User: The target is an SMI1/KNR4 family protein from Chryseobacterium, and the binder is a nanobody.

Target sequence: MLEQFKELIKKAEKLEKKPKFYGSNSEENISKVENALQLKFDVFLKTYLLEFGGGGFSDLLYTNGILPENPLSNDVCTLYGATVYARQEFQLPDNFLVINSNFPSDVLVLDTHCGIIYNYEMLLKNRSSTLYPSFENYLLTEWNALIEEY

Starting nanobody: QVQLVESGGGSVQAGGSLRLSCAASGNTSSTYAMGWFRQGPGKEREGVASISRRSGFTYYTDSVKGRFTISQDNAKNTIYLQMNSLKPEDTAMYFCAGSDFRLLSLELLDFYDYWGRGTQVTVSS

Modelled complex:
């Protein structure tokens, strides 16, 4: 399921700057976050969280995740912390999961009802048109573009 | 290359206040986040507060909320930590750190690439 992504990571590890990830998570950690947010994660997102946990590549690409040793951390780098913050402070709709944070202006959200990823402008409370049709497409598109540029 | 220099540390009695400063120099244009971290005697380094240089968004560890305030002056490439109601457990070496990553984490220390040498804060009971 993650084979294409793993090949991109192998290429990225040969670059001058290196990718960094949070680390592997348990099924229990993922279930804790799902229950706390009252959301269901798709199988690709779960597989990514189980193996990588979240992370990115310098200031160019970053994806929120789950900290293995503190799955309900309020840290803004986490799926839980960023989503709860956005719900509380900006009335983010309950079906959105914040996968990349640029508080307080805008965030990248995954609509857990349909799997589509949008840019969401927090102050305007407005989503963009479709940016990526799925988390898998988002992850592969962004990492492939980054590797080819560098 | 980003260089970070802390100042403002010292000794104070419990209940007192201190203000730390961290001046950034070098090629700071790519640095997205800055923050304060601390390491007490025999303890691991932990995050205290972080701030986005772009938006001014701040984040705090629970133990300092309501007592500490992080702020910035982007014209001077400087962040500050106002520490009020200090407790003996706040005694630590305080480090300024910067990250190129678009995050404000206080738990992902490996994501901070630039670190100062630290300034000692000692709070006596």
């Amino acid at each position: 399921m993650l084979e294409q992504f793993k090949e991109l990571i192998k290429k990225a590890e040969k670059l001058e700057k290196k990718p960094k990830f949070y680390g592997s998570n348990s099924e229990e950690n993922i279930s804790k976050v799902e229950n706390a947010l009252q959301l269901k994660f798709d199988v690709f997102l779960k597989t990514y969280l189980l193996e990588f946990g979240g992370g990115g590549f310098s200031d160019l690409l970053y994806t929120n995740g789950i900290l293995p040793e503190n799955p309900l951390s309020n840290d803004v780098c986490t799926l839980y912390g960023a989503t709860v913050y956005a719900r509380q402070e900006f009335q983010l709709p309950d079906n959105f999961l914040v996968i990349n944070s640029n508080f307080p202006s805008d965030v990248l959200v995954l609509d857990t009802h349909c799997g589509i990823i949008y840019n969401y402008e927090m102050l305007l409370k407005n989503r963009s048109s479709t940016l990526y049709p799925s988390f898998e497409n988002y992850l592969l598109t962004e990492w492939n573009a980054l590797i080819e540029e560098y | 290359q980003v260089q970070l220099v802390e100042s403002g540390g010292g000794s104070v009695q419990a209940g007192g206040s201190l203000r730390l400063s961290c001046a950034a120099s070098g090629n700071t244009s790519s640095t997205y986040a800055m923050g304060w971290f601390r390491q007490g005697p025999g303890k691991e380094r932990e995050g205290v507060a972080s701030i986005s240089r772009r938006s001014g968004f701040t984040y705090y560890t629970d133990s300092v909320k309501g007592r500490f305030t992080i702020s910035q002056d982007n014209a001077k490439n400087t962040i500050y930590l106002q520490m009020n109601s200090l407790k003996p457990e706040d005694t630590a070496m305080y480090f300024c750190a910067g990250s190129d990553f678009r995050l404000l984490s206080l738990e992902l220390l490996d994501f901070y690439d630039y670190w100062g040498r630290g300034t000692q804060v000692t709070v006596s009971s």

How does this design sit on the target?

Model: Mostly through CDR3, which covers target Lys20, Tyr22, Asp59, Tyr62 and the loop around Asp75. CDR2 reaches that loop too, along with target Tyr85 and Phe103. Numbering runs sequentially along each chain, without an antibody scheme. All structures and binding outcomes here are computed, and none has been measured.

User: Binder Ser105 hydrogen-bonds to target Asp75 and rests against Cys77. What does S105G do?

Model: Predicted affinity is much higher, and this design becomes the parent for further substitutions. Gly105 only grazes target Asp75, Val76 and Cys77, while binder Asp100 gains a salt bridge to target Lys17. Removing the side chain probably lets CDR3 settle more comfortably.

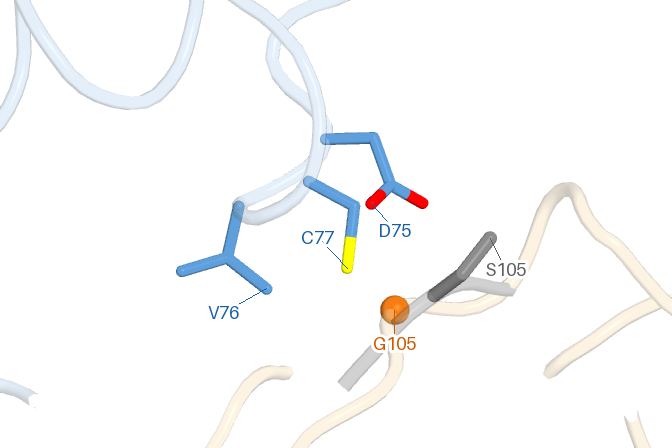
S105G beside target Asp75, Val76 and Cys77, with the old side chain gray, the new residue orange and the target's residues blue. Each close-up shows one of several predicted models, with close polar atoms joined by dashes; the text counts only contacts that most of the models share.

User: Binder Phe111 lies against target Lys20, Phe21 and Tyr22. What about F111L?

Model: Computed binding goes down sharply. Leucine keeps target Lys20 and Tyr22 but loses Phe21, suggesting that this patch needs a broad aromatic ring.

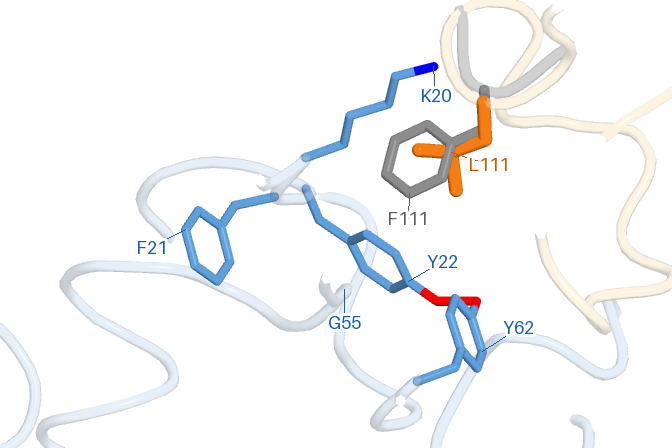
F111L with target Lys20, Phe21, Tyr22, Gly55 and Tyr62.

User: And Y32K, S55F and D100Y together? Binder Tyr32 touches target Asp59, Ser55 brushes target Phe103, and Asp100 bonds to target Lys17 and the Asp59 backbone.

Model: This design is predicted to bind more weakly. Lys32 pairs with target Asp59 and Phe55 finds new packing, but Tyr100 gives up the salt bridge to target Lys17. That loss may outweigh the gains, though the effects cannot be separated.

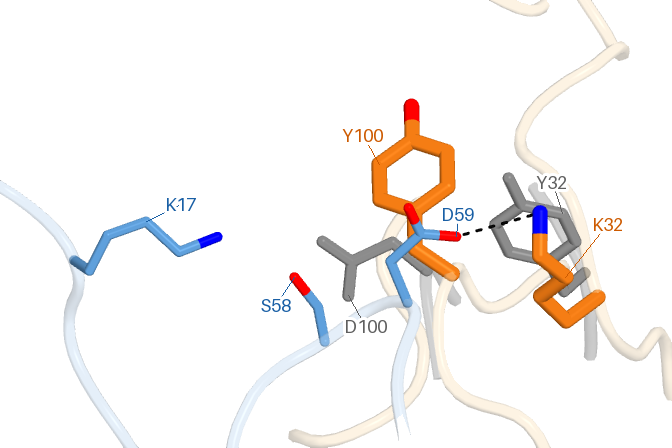
D100Y and Y32K near target Lys17, Ser58 and Asp59.

User: Binder Phe57 contacts target Val76, Tyr85 and Phe103. How does F57I fare?

Model: The modelled interface deteriorates. Of those three target residues, isoleucine reaches only Tyr85, and hydrogen bonds shift elsewhere. The ring likely spans this hydrophobic patch better than a short, branched chain.

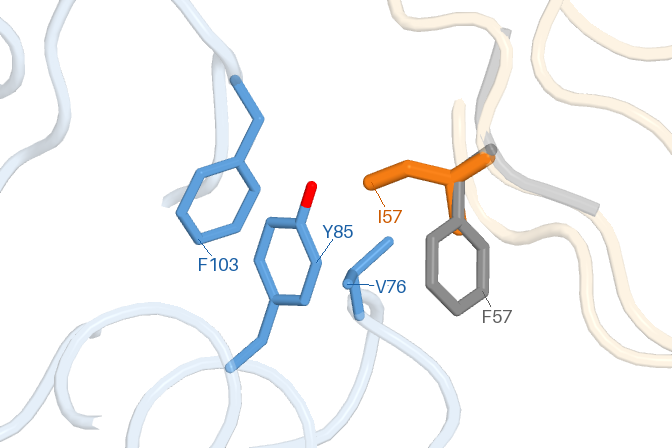
F57I with target Val76, Tyr85 and Phe103, the old binder overlaid on the new pose.

User: What about F101L, L104F and G105R? Binder Phe101 contacts target Lys20, Gly56, Phe57, Ser58 and Tyr62, Leu104 touches target Tyr62, and Gly105 skims the target's Asp75 loop.

Model: Predicted affinity is far lower. No reliable pose emerges, so the new contacts are unknown. Arginine may not fit where glycine sat, but any of the three could contribute.

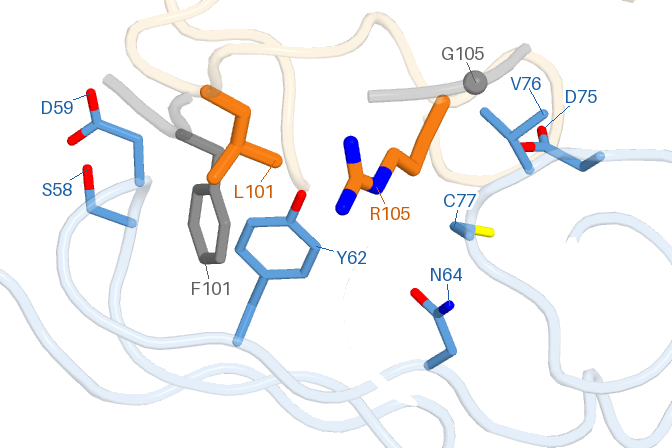
F101L and G105R with target residues including Ser58, Tyr62 and Asp75.

User: What if G105N alone replaces that glycine beside target Asp75?

Model: It is predicted to impair binding severely. Asn105 touches target Leu67 and makes a backbone hydrogen bond to target Asp75. Since serine also makes more contact than glycine yet fares worse, this position probably needs glycine's small size or backbone freedom.

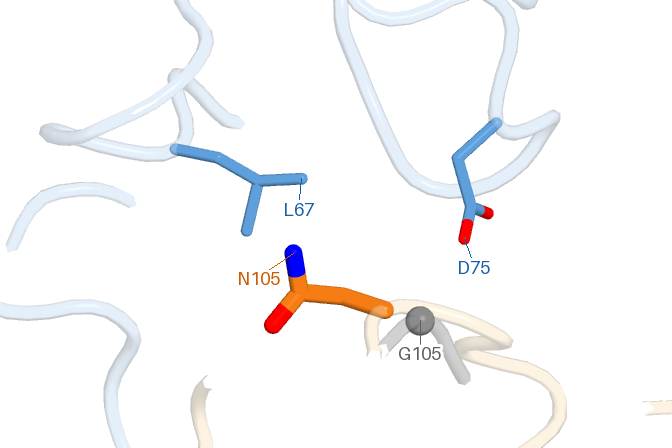
G105N with target Leu67 and Asp75, the old binder overlaid on the new pose.

User: Binder Tyr59 hydrogen-bonds to the backbone of target Asn74 and Asp75. What happens with Y59T plus F101L and G105A, at the target's Tyr62 patch and Asp75 loop?

Model: Computed binding goes down steeply. Thr59 has no lasting contact, Leu101 keeps only target Ser58 and Tyr62, and Ala105 adds a backbone bond to target Asp75. Losing the tyrosine's grip and crowding position 105 are both plausible causes.

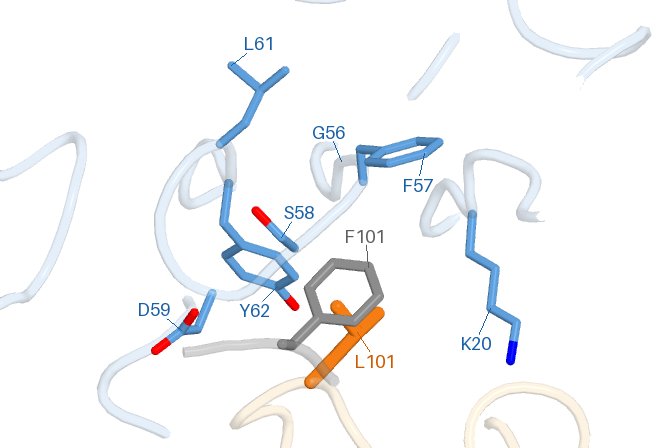
F101L with target residues including Lys20, Gly56, Phe57, Ser58 and Tyr62.

User: How about F111W, where the binder's ring meets target Lys20, Phe21 and Tyr22?

Model: Predicted affinity is essentially unchanged, so the parent keeps phenylalanine. Tryptophan holds those contacts and adds target Gly55 and Tyr62, while binder Asp100 loses its backbone bond to target Asp59. Either aromatic ring seems to serve.

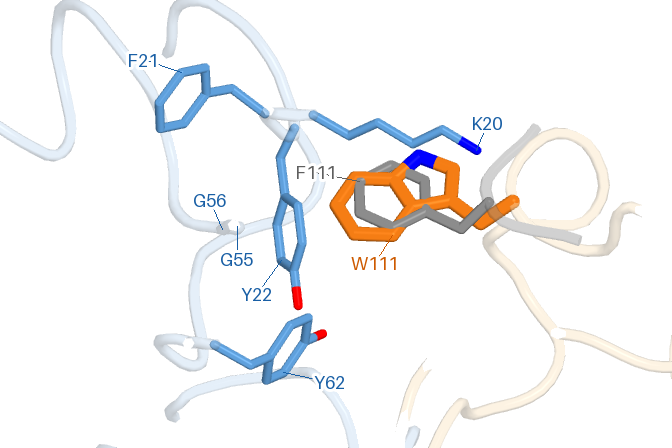
F111W with target Lys20, Phe21, Tyr22, Gly55, Gly56 and Tyr62.

User: What do Y32L, S99A and F101M do? Binder Tyr32 touches target Asp59, Ser99 has no stable contact, and Phe101 spans the target patch between Lys20 and Tyr62.

Model: The modelled interface improves, and all three join S105G in the new parent. Leu32 and Ala99 make no lasting contact, and Met101 touches only target Ser58 and Tyr62. However, binder Ser55 and Leu103 now engage target Phe103, and binder Arg102 gains a backbone bond to target Asp59, although binder Tyr59 and Asp100 each lose a hydrogen bond. The loops may be reseating favorably, but no single substitution can take the credit.

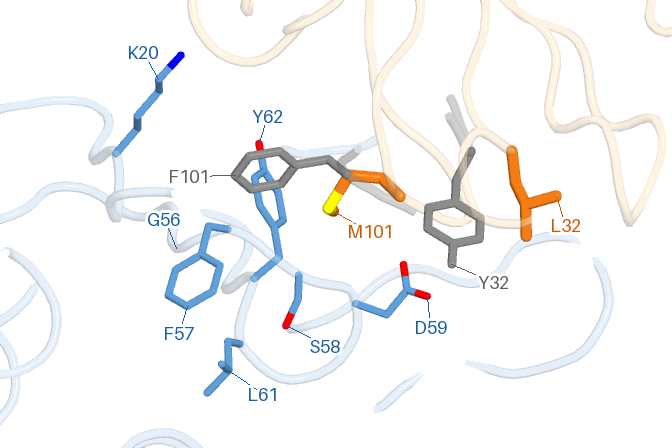
F101M and Y32L with target residues including Ser58, Asp59 and Tyr62.

User: What about A33V, L104F and E107D? Binder Ala33 has no stable contact, Leu104 rests on target Tyr62, and Glu107 touches target Leu67 and bonds to Asn70, Ser73 and Asp75.

Model: The design is predicted to bind much more weakly. Phe104 hardly reaches target Tyr62, Asp107 loses target Asn70, and binder Arg102 loses its salt bridge to target Asp59. CDR3 may be displaced, and Val33 could contribute without touching the target.

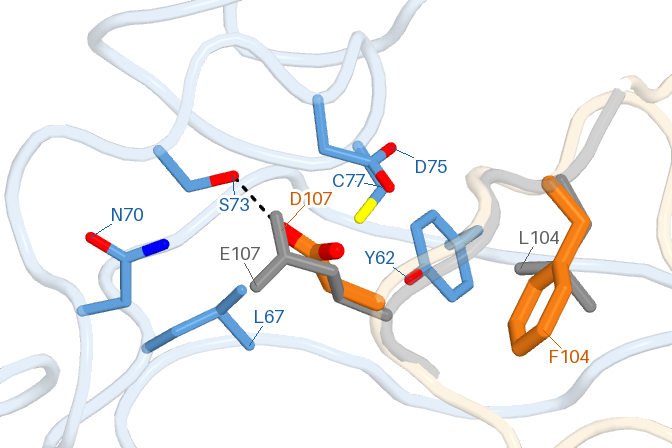
E107D and L104F with target Tyr62, Leu67, Asn70, Ser73, Asp75 and Cys77.

User: And T31I, L104F and Y112V? Of these binder residues, only Leu104 has a steady partner, target Tyr62.

Model: Computed binding goes down. Phe104 leaves target Tyr62 and merely brushes Cys77, while Ile31 and Val112 find no partner. The ring may fit poorly at 104, though its effect is not isolated.

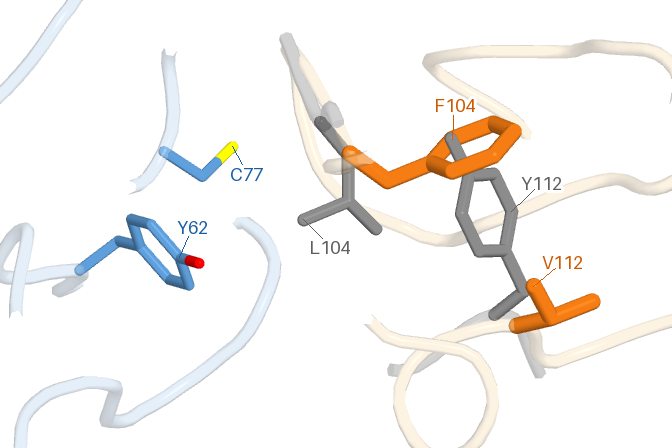
L104F and Y112V with target Tyr62 and Cys77.

User: Suppose F57I, L104F and E107D are combined, changing the binder's contacts around target Tyr85, Tyr62 and Ser73, respectively?

Model: The modelled interface deteriorates badly. Ile57 loses target Val76 and Pro104, Phe104 leaves target Tyr62, and Asp107 loses the backbone bond to target Asp75. Several anchors apparently loosen at once.

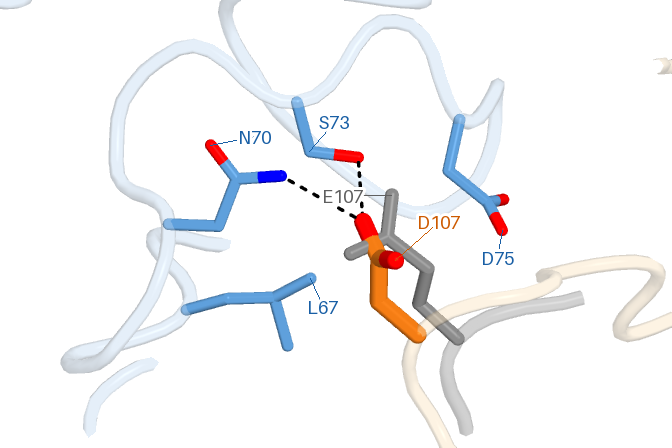
E107D with target Leu67, Asn70, Ser73 and Asp75.

User: Binder Tyr59 and the Leu106 backbone hold the target's Asp75 loop, and binder Leu103 contacts target Val76, Ser101 and Phe103. What follows from Y59M, L103G and L106D?

Model: Predicted affinity is much lower, and the binder has no dependable placement. Lost hydrophobic packing and a new negative charge near target Asp75 are possible causes, with no contacts to confirm them.

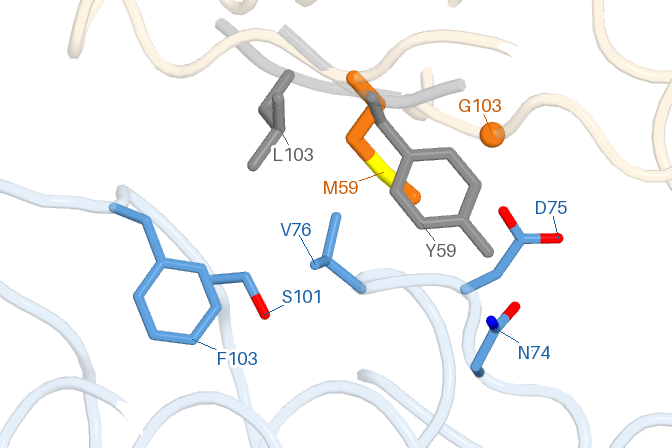
Y59M and L103G with target Asn74, Asp75, Val76, Ser101 and Phe103.

User: What about G105R, F111W and D113E? Binder Gly105 skims target Asp75, Phe111 covers the patch around target Tyr22, and Asp113 forms salt bridges with target Lys17 and Lys20.

Model: Together they are predicted to impair binding greatly, and the pose is too uncertain to read. Arg105 is the likeliest cause, since F111W alone is neutral in the earlier parent and D113E preserves the charge.

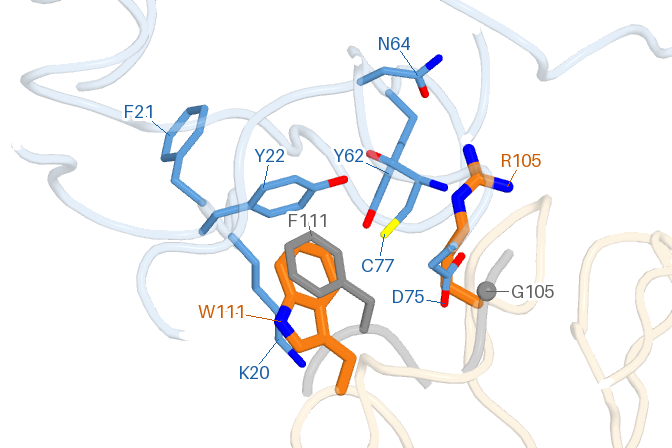
F111W and G105R with target residues including Lys20, Tyr22, Tyr62 and Asp75.

User: How does E107D do alone, given the glutamate's contacts with target Leu67, Asn70, Ser73 and Asp75?

Model: It is predicted to bind more weakly. Asp107 keeps the hydrogen bonds but lies against target Asp75 instead of Leu67. Glutamate's extra methylene probably lets it cover the leucine while reaching its polar partners.

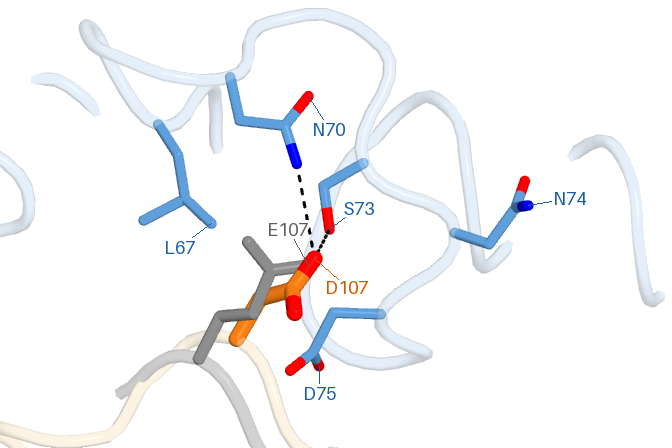
E107D with target Leu67, Asn70, Ser73, Asn74 and Asp75.

User: And A33V alone, where the binder's alanine has no stable contact?

Model: Computed binding goes down sharply. Val33 stays off the target too, so direct contacts do not explain it. Binder Ser55, Phe57 and Arg102 each lose an interaction as others appear, hinting that the added bulk shifts neighboring loops.

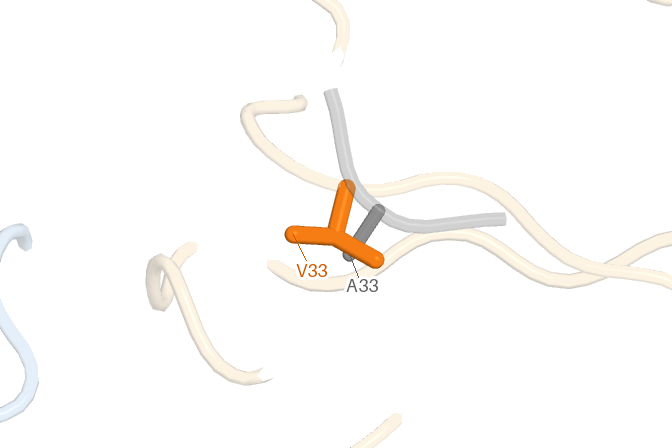
A33V, with no target residue near enough to draw.

User: Which design is best overall?

Model: The one carrying Y32L, S99A, F101M and S105G. It has a confidently modelled interface and is predicted to bind far more tightly than the start.

Its sequence: QVQLVESGGGSVQAGGSLRLSCAASGNTSSTLAMGWFRQGPGKEREGVASISRRSGFTYYTDSVKGRFTISQDNAKNTIYLQMNSLKPEDTAMYFCAGADMRLLGLELLDFYDYWGRGTQVTVSS

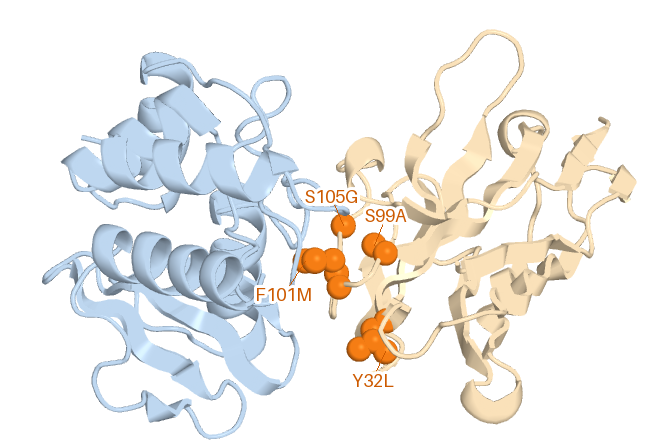
The whole final complex, with the target pale blue, the binder pale orange and side chains that differ from the start as orange spheres.

User: What does this target want from a binder?

Model: The predictions favor a CDR3 fitted closely to the target's Asp75 loop, with glycine at binder position 105 and glutamate at 107. They favor aromatic rings at binder 111, against target Lys20, Phe21 and Tyr22, and at binder 57, against target Val76, Tyr85 and Phe103.

The best design also uses binder Tyr59, Met101, Leu103, Leu104 and Leu108 for packing. Its Asp100 and Asp113 pair with target lysines, and its Arg102 with target Asp59, though none of these positions is tested alone.

The predictions argue against any side chain at binder 105, a shorter acid at 107, smaller aliphatic residues at 57 or 111, and valine at 33. Phenylalanine at 104 is also suspect, although it appears only alongside other substitutions.